A flat β-sheet is an awkward surface to bind. It has no deep pocket, and its exposed side chains mix aromatic rings, which favor burial, with charged groups, which are costly to strip of water unless given a partner. The site here, formed mostly by strands, belongs to a beta-lactamase-inhibitor-like PepSY-like domain-containing protein from Niastella yeongjuensis. The binder is a nanobody.

Target sequence: MEEKIADNVQKKFSKNFPGITGEVWATLRNGYEVVFKNGKVQNRVFLTRKGNIKYQISYYTEAELPADVRKRVKSEFFDYNIFCVQEINYNQAKIYLVTLEDKTTWKVLRLDDNEMEVYKEFVKG

Starting nanobody: QVQLVESGGGLVQAGGSLRLSCAASGFTYIDGMMAWYRQAPGKEREWVAAIQLTLGLTKYADSVKGRFTISRDNAKNTVYLQMNSLKPEDTAVYYCYVGSSLGYWGQGTQVTVSA

This is the structural model for those sequences.
């Protein structure tokens, strides 16, 4: 049985993400979570009870990473493979979490407009 | 507080199979990476497999490719390692790992593969 979502919330979702099908909704204490794929990008969107976007997390691989962000990553980590990317959009701020690997390590970089830093790393062995 | 509990280890003959489980609690999947490591007696801990939980992307150490499969059950916050065609060289304590600023390890589960 499908979970019923308020008509105005669904209408706002469709306006913000036209052409999306197969989205999965979850009701949260103070809003909704919507999970959907848009092309090669997996998305989790968190909505207010009125259907306004609180924030969005997009998941994808190197192929979908904006070229300028990729260039910044490769300028320092040129020998690393870009395994996956999480893009966080909140209040017009954008943060990238870029998971890198080489033969011996995994790293997660955090990037915003101004900075790039190693946020996490762990050993392969 | 993050808690990782491994289970499913045991004694098995070469060529056999085991499925390991790692149940996670108190964990936020912000970066979405979980992994299995193993440590054989007298050796350093080595990475075995990783999964990105949202995209389902997996990566394997060369020594286990084609024999081991990592997977996740979203409803149970549990990661699995299906180990097929086991060899004596796979004998080790297997650890679940969650990458965070500090890194969290489970207590480990023993896998012993007899000839």
């Amino acid at each position: 049985m499908e979970e019923k979502i308020a008509d105005n919330v669904q209408k706002k979702f469709s306006k913000n993400f036209p052409g999306i099908t197969g989205e999965v909704w979850a009701t949260l204490r103070n809003g909704y979570e919507v999970v959907f794929k848009n092309g090669k990008v997996q998305n989790r969107v968190f909505l207010t009870r009125k259907g306004n976007i609180k924030y969005q997390i997009s998941y994808y691989t190197e192929a979908e990473l904006p070229a300028d962000v990729r260039k910044r990553v490769k300028s320092e980590f040129f020998d690393y493979n870009i395994f996956c990317v999480q893009e966080i959009n909140y209040n017009q701020a954008k943060i990238y979490l870029v998971t890198l690997e080489d033969k011996t390590t995994w790293k997660v970089l955090r990037l915003d407009d101004n900075e790039m830093e190693v946020y996490k790393e762990f050993v392969k062995g | 507080q993050v808690q990782l509990v491994e289970s499913g280890g045991g004694l098995v003959q070469a060529g056999g199979s085991l499925r390991l489980s790692c149940a996670a609690s108190g964990f936020t999947y912000i970066d979405g990476m979980m992994a299995w490591y193993r440590q054989a007696p007298g050796k350093e801990r080595e990475w075995v497999a990783a999964i990105q939980l949202t995209l389902g992307l997996t990566k394997y150490a060369d020594s286990v490719k084609g024999r081991f499969t990592i997977s996740r059950d979203n409803a149970k916050n549990t990661v699995y390692l299906q180990m097929n065609s086991l060899k004596p060289e796979d004998t080790a304590v297997y650890y679940c790992y969650v990458g965070s600023s500090l890194g969290y390890w489970g207590q480990g589960t023993q896998v012993t593969v007899s000839a």

All structures are computer models, and the effects on binding are predicted by evaluating those modelled interfaces, not measured. Numbering runs sequentially along each chain, without an antibody scheme. Mutations are always in the nanobody, and each mutant is built on and compared with the reference, the best design so far.

## Mutant 1

Gln52→Trp with Thr54→Ile, both in CDR2, is predicted to impair binding. Trp52 keeps the glutamine's contact with target Cys84 and adds Phe83, while Ile54 reaches target Gln42 as well as Tyr59. However, binder Met33 leaves target Phe83 and Trp106 for Phe122, so the added bulk may disturb existing packing.

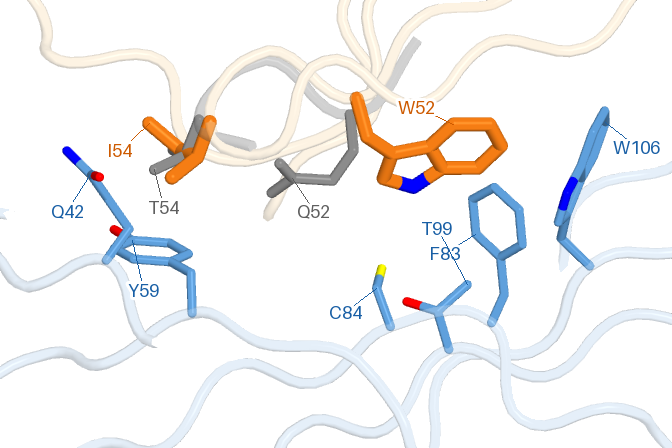
Gln52→Trp and Thr54→Ile near target Gln42, Tyr59, Phe83 and Cys84, with old side chains gray, new ones orange and target residues blue. Dashes in these pictures mark polar contacts in a single prediction; the discussion ignores those that don't recur across predictions.

## Mutant 2

Leu55→Val in CDR2 and Gly99→Gln in CDR3 are expected to reduce affinity sharply. In the reference, Leu55 lies against target Tyr59 and Tyr60, and the Gly99 backbone hydrogen-bonds to target Lys120. Valine may be too short or glutamine too bulky, but the mutant has no reliable binding geometry to inspect.

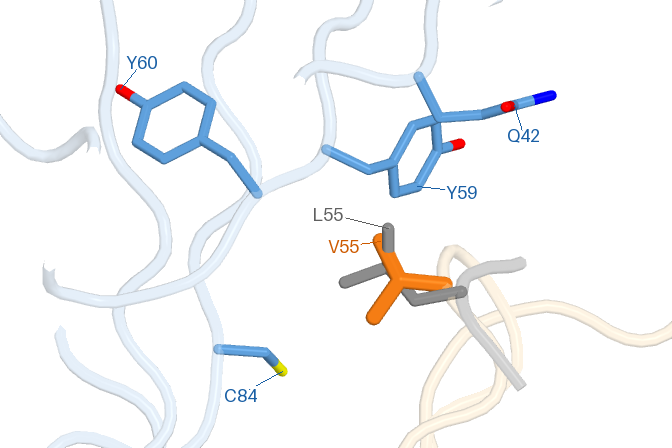
Leu55→Val, laid onto the reference pose, near target Tyr59 and Tyr60.

## Mutant 3

Combining Leu55→Gln and Leu57→Pro is predicted to impair binding severely, and the model cannot place the nanobody with confidence. These CDR2 leucines cover target Tyr59, Tyr60 and Phe83. A polar amide plausibly suits those rings less well, and proline could distort the backbone.

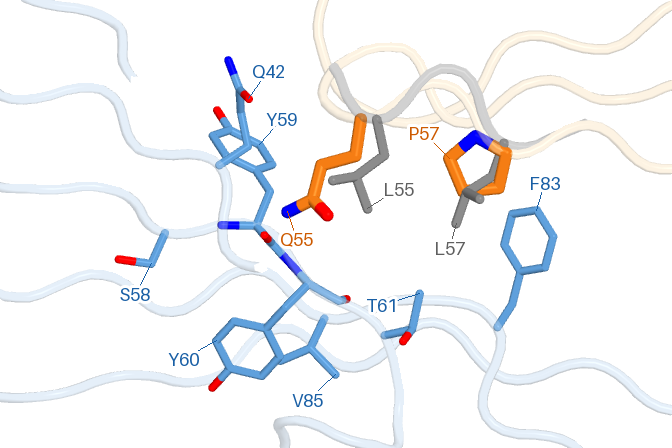
Leu55→Gln and Leu57→Pro, laid onto the reference pose, near target Tyr59, Tyr60 and Phe83.

## Mutant 4

With Asp31→Gly in CDR1 and Lys59→Ile in CDR2, affinity is expected to fall steeply. No dependable pose emerges. The mutations remove the charges that pair binder Asp31 with target Lys120 and binder Lys59 with target Glu101, and either loss could matter.

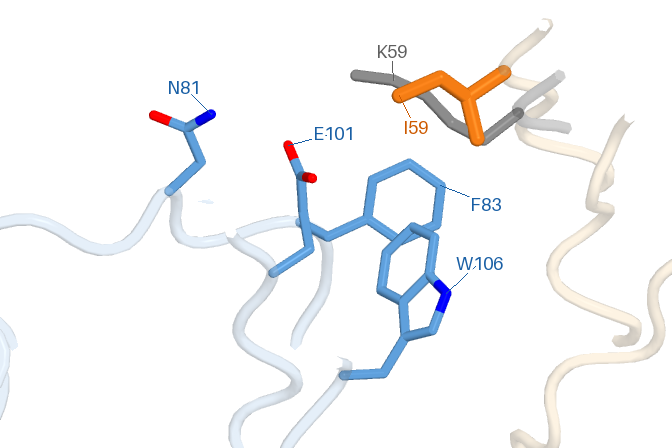
Lys59→Ile beside target Phe83, Glu101 and Trp106.

## Mutant 5

Met33→Phe in CDR1 plus Ser101→Glu in CDR3 is predicted to impair binding. Methionine touches both target Phe83 and Trp106, whereas the more rigid ring keeps only Trp106. Binder Ala50 and Gln52 pick up contacts with this aromatic pair, apparently without compensating. The new glutamate only grazes target Tyr119 and Lys120.

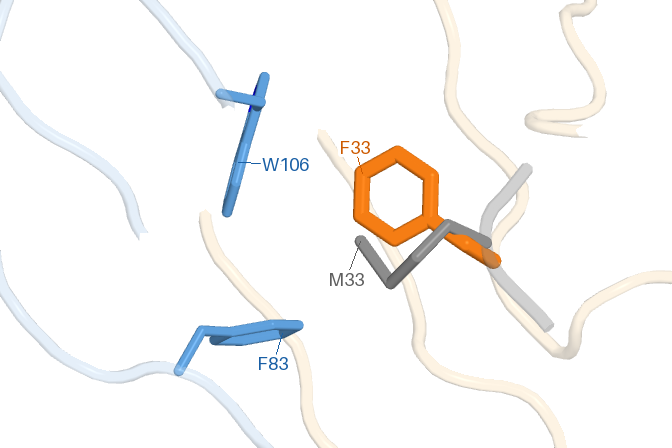
Met33→Phe beside target Phe83 and Trp106.

## Mutant 6

Gly32→Val in CDR1, together with Gln52→Asn, is expected to enhance affinity. Where glycine hardly reaches target Gln86, valine packs against both it and Tyr59. Nearby, binder Tyr29 gains contact with target Phe46 and a backbone hydrogen bond to Tyr59, and binder Ile30 meets target Ile88.

The shorter Asn52 largely withdraws from target Cys84, and binder Met33 loses target Trp106. A better seated CDR1 is the likely benefit, though neither mutation is tested alone. Both carry forward into the new reference.

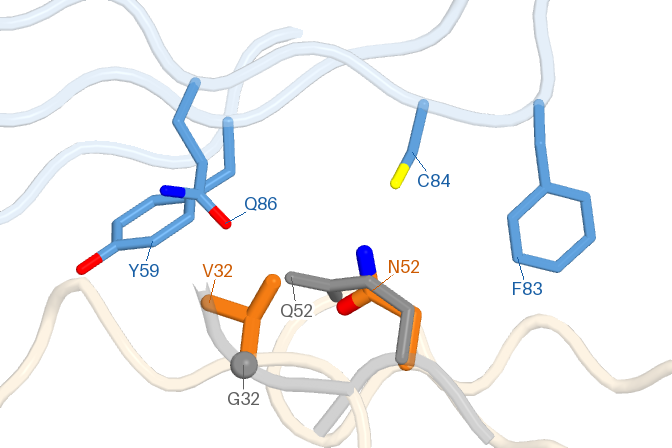
Gly32→Val and Gln52→Asn near target Tyr59, Phe83, Cys84 and Gln86.

## Mutant 7

Lys59→Leu and Ser101→Asp are predicted to impair binding greatly, leaving the pose unresolved. Binder Lys59 lays its hydrocarbon stem against target Phe83 and Trp106 while its amine pairs with target Glu101. Leucine can offer only the hydrocarbon. Aspartate may also be unwelcome where the serine touches target Tyr119.

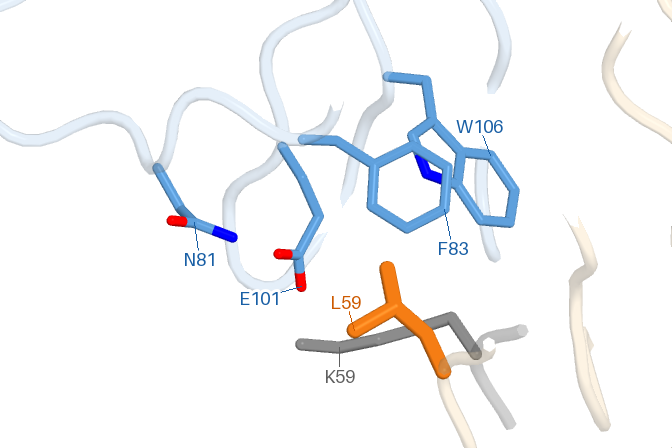
Lys59→Leu beside target Phe83, Glu101 and Trp106.

## Mutant 8

The CDR1 pair Tyr29→Arg and Val32→Asn is expected to reduce affinity. Arg29 retains target Phe46 and makes backbone hydrogen bonds to Arg44 and Tyr59, but gives up the tyrosine's hydrogen bond to target Glu33. Asn32 keeps target Tyr59 and loses Gln86. Binder Ile30, Tyr37 and Ser101 also shed interactions, suggesting a wider loosening.

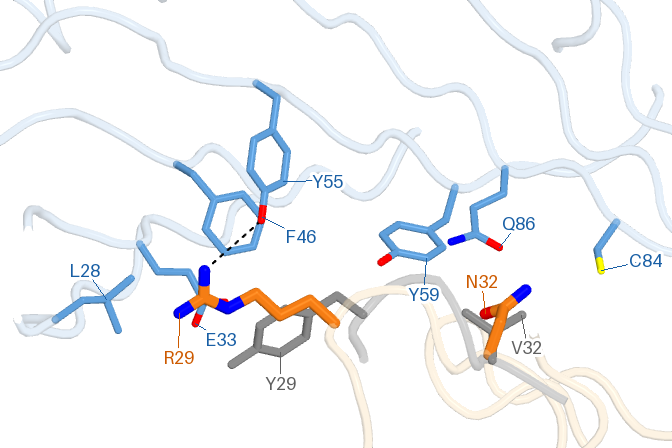
Tyr29→Arg and Val32→Asn near target Glu33, Phe46, Tyr59 and Gln86.

## Mutant 9

Binding is predicted to be impaired by Val32→Ile with Ser100→Gly in CDR3. Although only a methylene larger than valine, Ile32 holds no consistent contact with target Tyr59 or Gln86, which suggests a tight size limit. Gly100 merely brushes target Val108, Tyr119 and Lys120, where serine has no lasting contact.

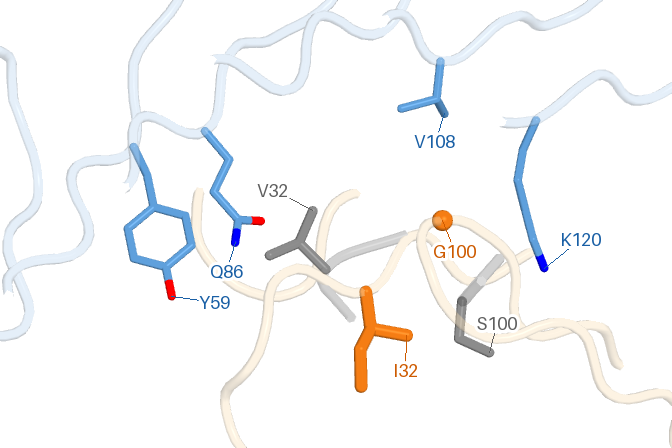
Val32→Ile and Ser100→Gly with target Tyr59, Gln86, Val108 and Lys120.

## Mutant 10

Ser100→Lys and Ser101→Gly are expected to reduce affinity drastically, with no trustworthy pose. Glycine removes the side chain that meets target Tyr119, and lysine could bring a like charge near target Lys120. Both explanations are tentative.

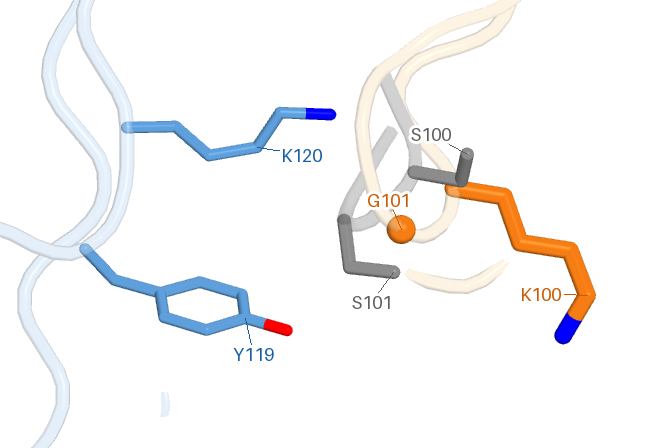
Ser100→Lys and Ser101→Gly, laid onto the reference pose, near target Tyr119 and Lys120.

## Mutant 11

Lys59→Arg, paired with Gly103→Asp in CDR3, is predicted to impair binding. Yet arginine preserves the packing on target Phe83 and Trp106 and the salt bridge to Glu101. Asp103 adds a salt bridge to target Lys120, and binder Met33 regains target Trp106. The contacts do not explain this result.

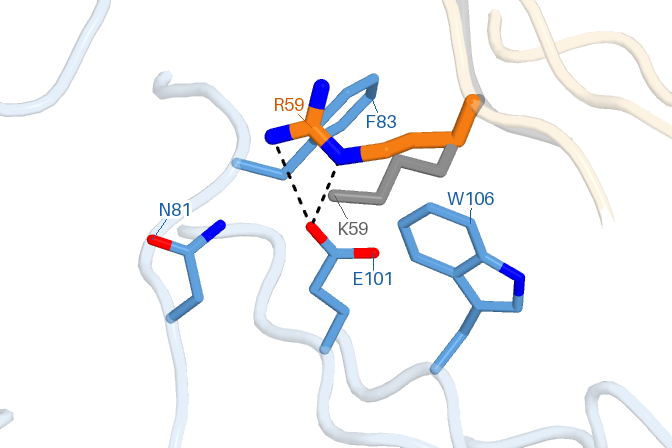
Lys59→Arg beside target Phe83, Glu101 and Trp106.

## Mutant 12

A large drop in affinity is expected from Leu57→Phe with Tyr97→Asn in CDR3. The pose becomes uncertain. Asparagine removes the ring that rests on target Phe122, while phenylalanine may fit poorly where leucine meets target Phe83.

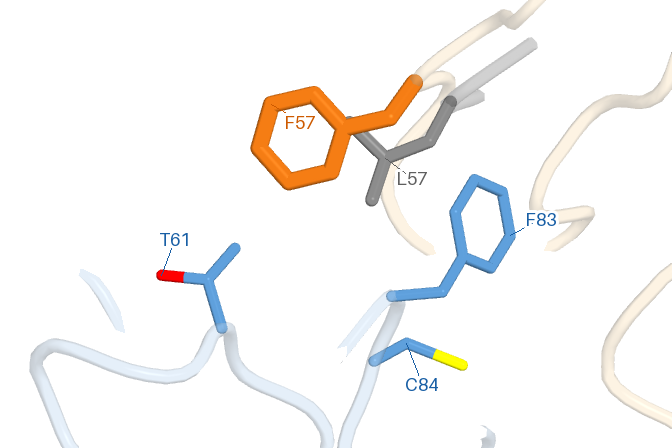
Leu57→Phe near target Thr61, Phe83 and Cys84.

## Mutant 13

Leu57→Trp with Ser100→Gly is predicted to impair binding heavily, again without a credible pose. Ser100 has no stable contact to lose, though glycine could loosen CDR3. Proline, phenylalanine and tryptophan at binder position 57 all accompany large losses, suggesting that leucine's shape matters against target Phe83.

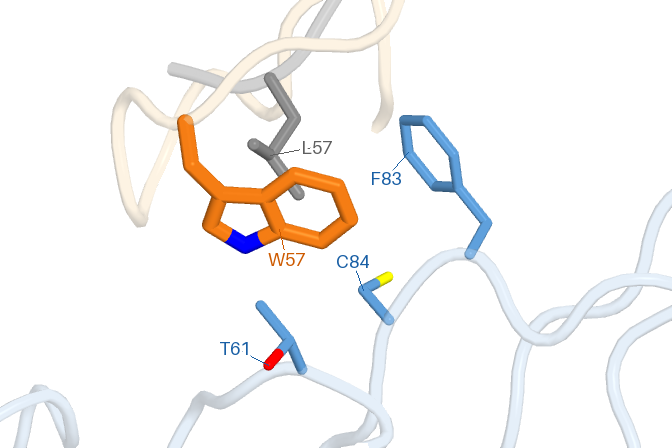
Leu57→Trp near target Thr61, Phe83 and Cys84.

## Mutant 14

Tyr29→Lys and Ser101→Glu are expected to reduce affinity substantially. Lys29 still touches target Arg44 and keeps the backbone bond to Tyr59, but loses Phe46 and the hydrogen bond to Glu33. As with arginine here, a positive charge near target Arg44 may be a liability. The glutamate, like serine, contacts target Tyr119.

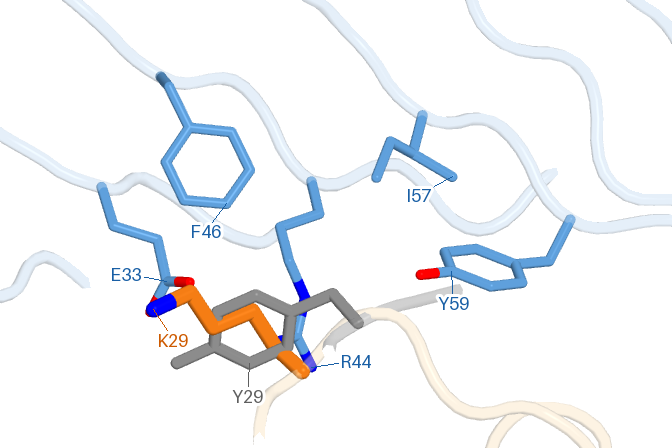
Tyr29→Lys near target Glu33, Arg44, Phe46 and Tyr59.

## Mutant 15

Thr28→Ser in CDR1 with Thr54→Val is predicted to improve binding. Neither residue at position 28 engages the target consistently, and Val54 touches target Gln42 and Tyr59 just as threonine does in the reference. Swapping a hydroxyl for a methyl may ease burial without adding bulk, though the contacts alone show no cause. Both mutations join the reference.

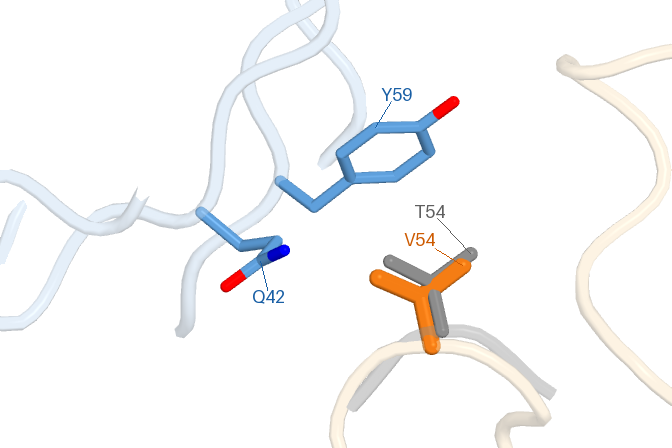
Thr54→Val beside target Gln42 and Tyr59.

## Mutant 16

Gly99→Ala and Ser101→Arg are expected to enhance affinity. Position 99 trades its backbone hydrogen bond to target Lys120 for packing on Phe122. Arg101 lies against target Tyr119, whereas serine in this reference only skims Lys120, and framework Tyr37 gains packing on target Val123. Fuller coverage of the aromatic rings probably helps. Both mutations are kept.

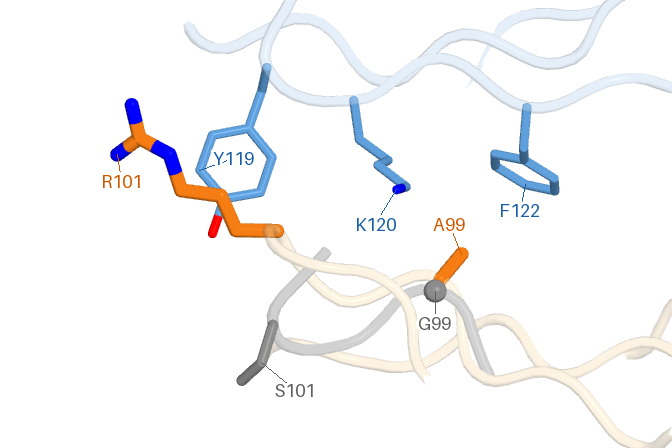
Gly99→Ala and Ser101→Arg near target Tyr119, Lys120 and Phe122.

## The resulting design

Mutant 16 is the best overall, with a confidently modelled interface and a predicted affinity far above the start. It carries Thr28→Ser, Gly32→Val, Gln52→Asn, Thr54→Val, Gly99→Ala and Ser101→Arg.

Final nanobody: QVQLVESGGGLVQAGGSLRLSCAASGFSYIDVMMAWYRQAPGKEREWVAAINLVLGLTKYADSVKGRFTISRDNAKNTVYLQMNSLKPEDTAVYYCYVASRLGYWGQGTQVTVSA

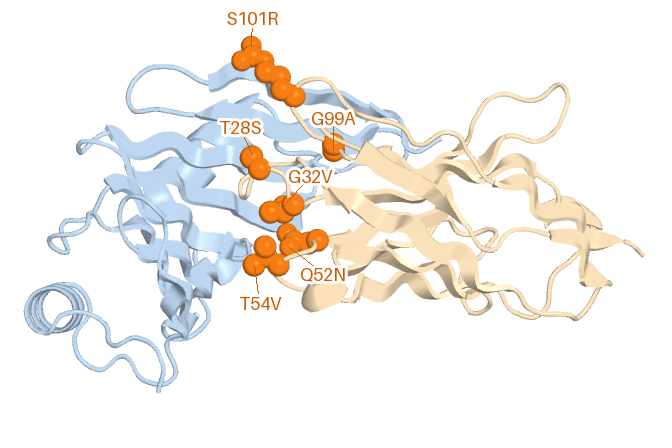
The final complex, with the target pale blue, the nanobody pale orange and the changed side chains as orange spheres.

## What this target wants

The predictions favor covering the target's aromatic rings with closely sized side chains, although paired mutations make each single preference an inference. In CDR1, they favor Tyr29 against target Arg44 and Phe46, Ile30 against Ile88, Val32 against Tyr59 and Gln86, and flexible Met33 against Phe83 and Trp106.

In CDR2, they favor Val54 and Leu55 on target Tyr59, Leu57 on Phe83, and Lys59 for both packing and its salt bridge to target Glu101. In CDR3, Tyr97 and a small Ala99 cover target Phe122, and Arg101 covers Tyr119. Framework Tyr37 and Trp47, never varied, hydrogen-bond to the backbone of target Val123 and Lys124, respectively.

The predictions weigh against basic residues at binder position 29, anything larger than valine at 32 or 54, aromatics or proline at 57, loss of charge at 59, and acids at 101. An added salt bridge or a larger ring does not by itself ensure better predicted binding.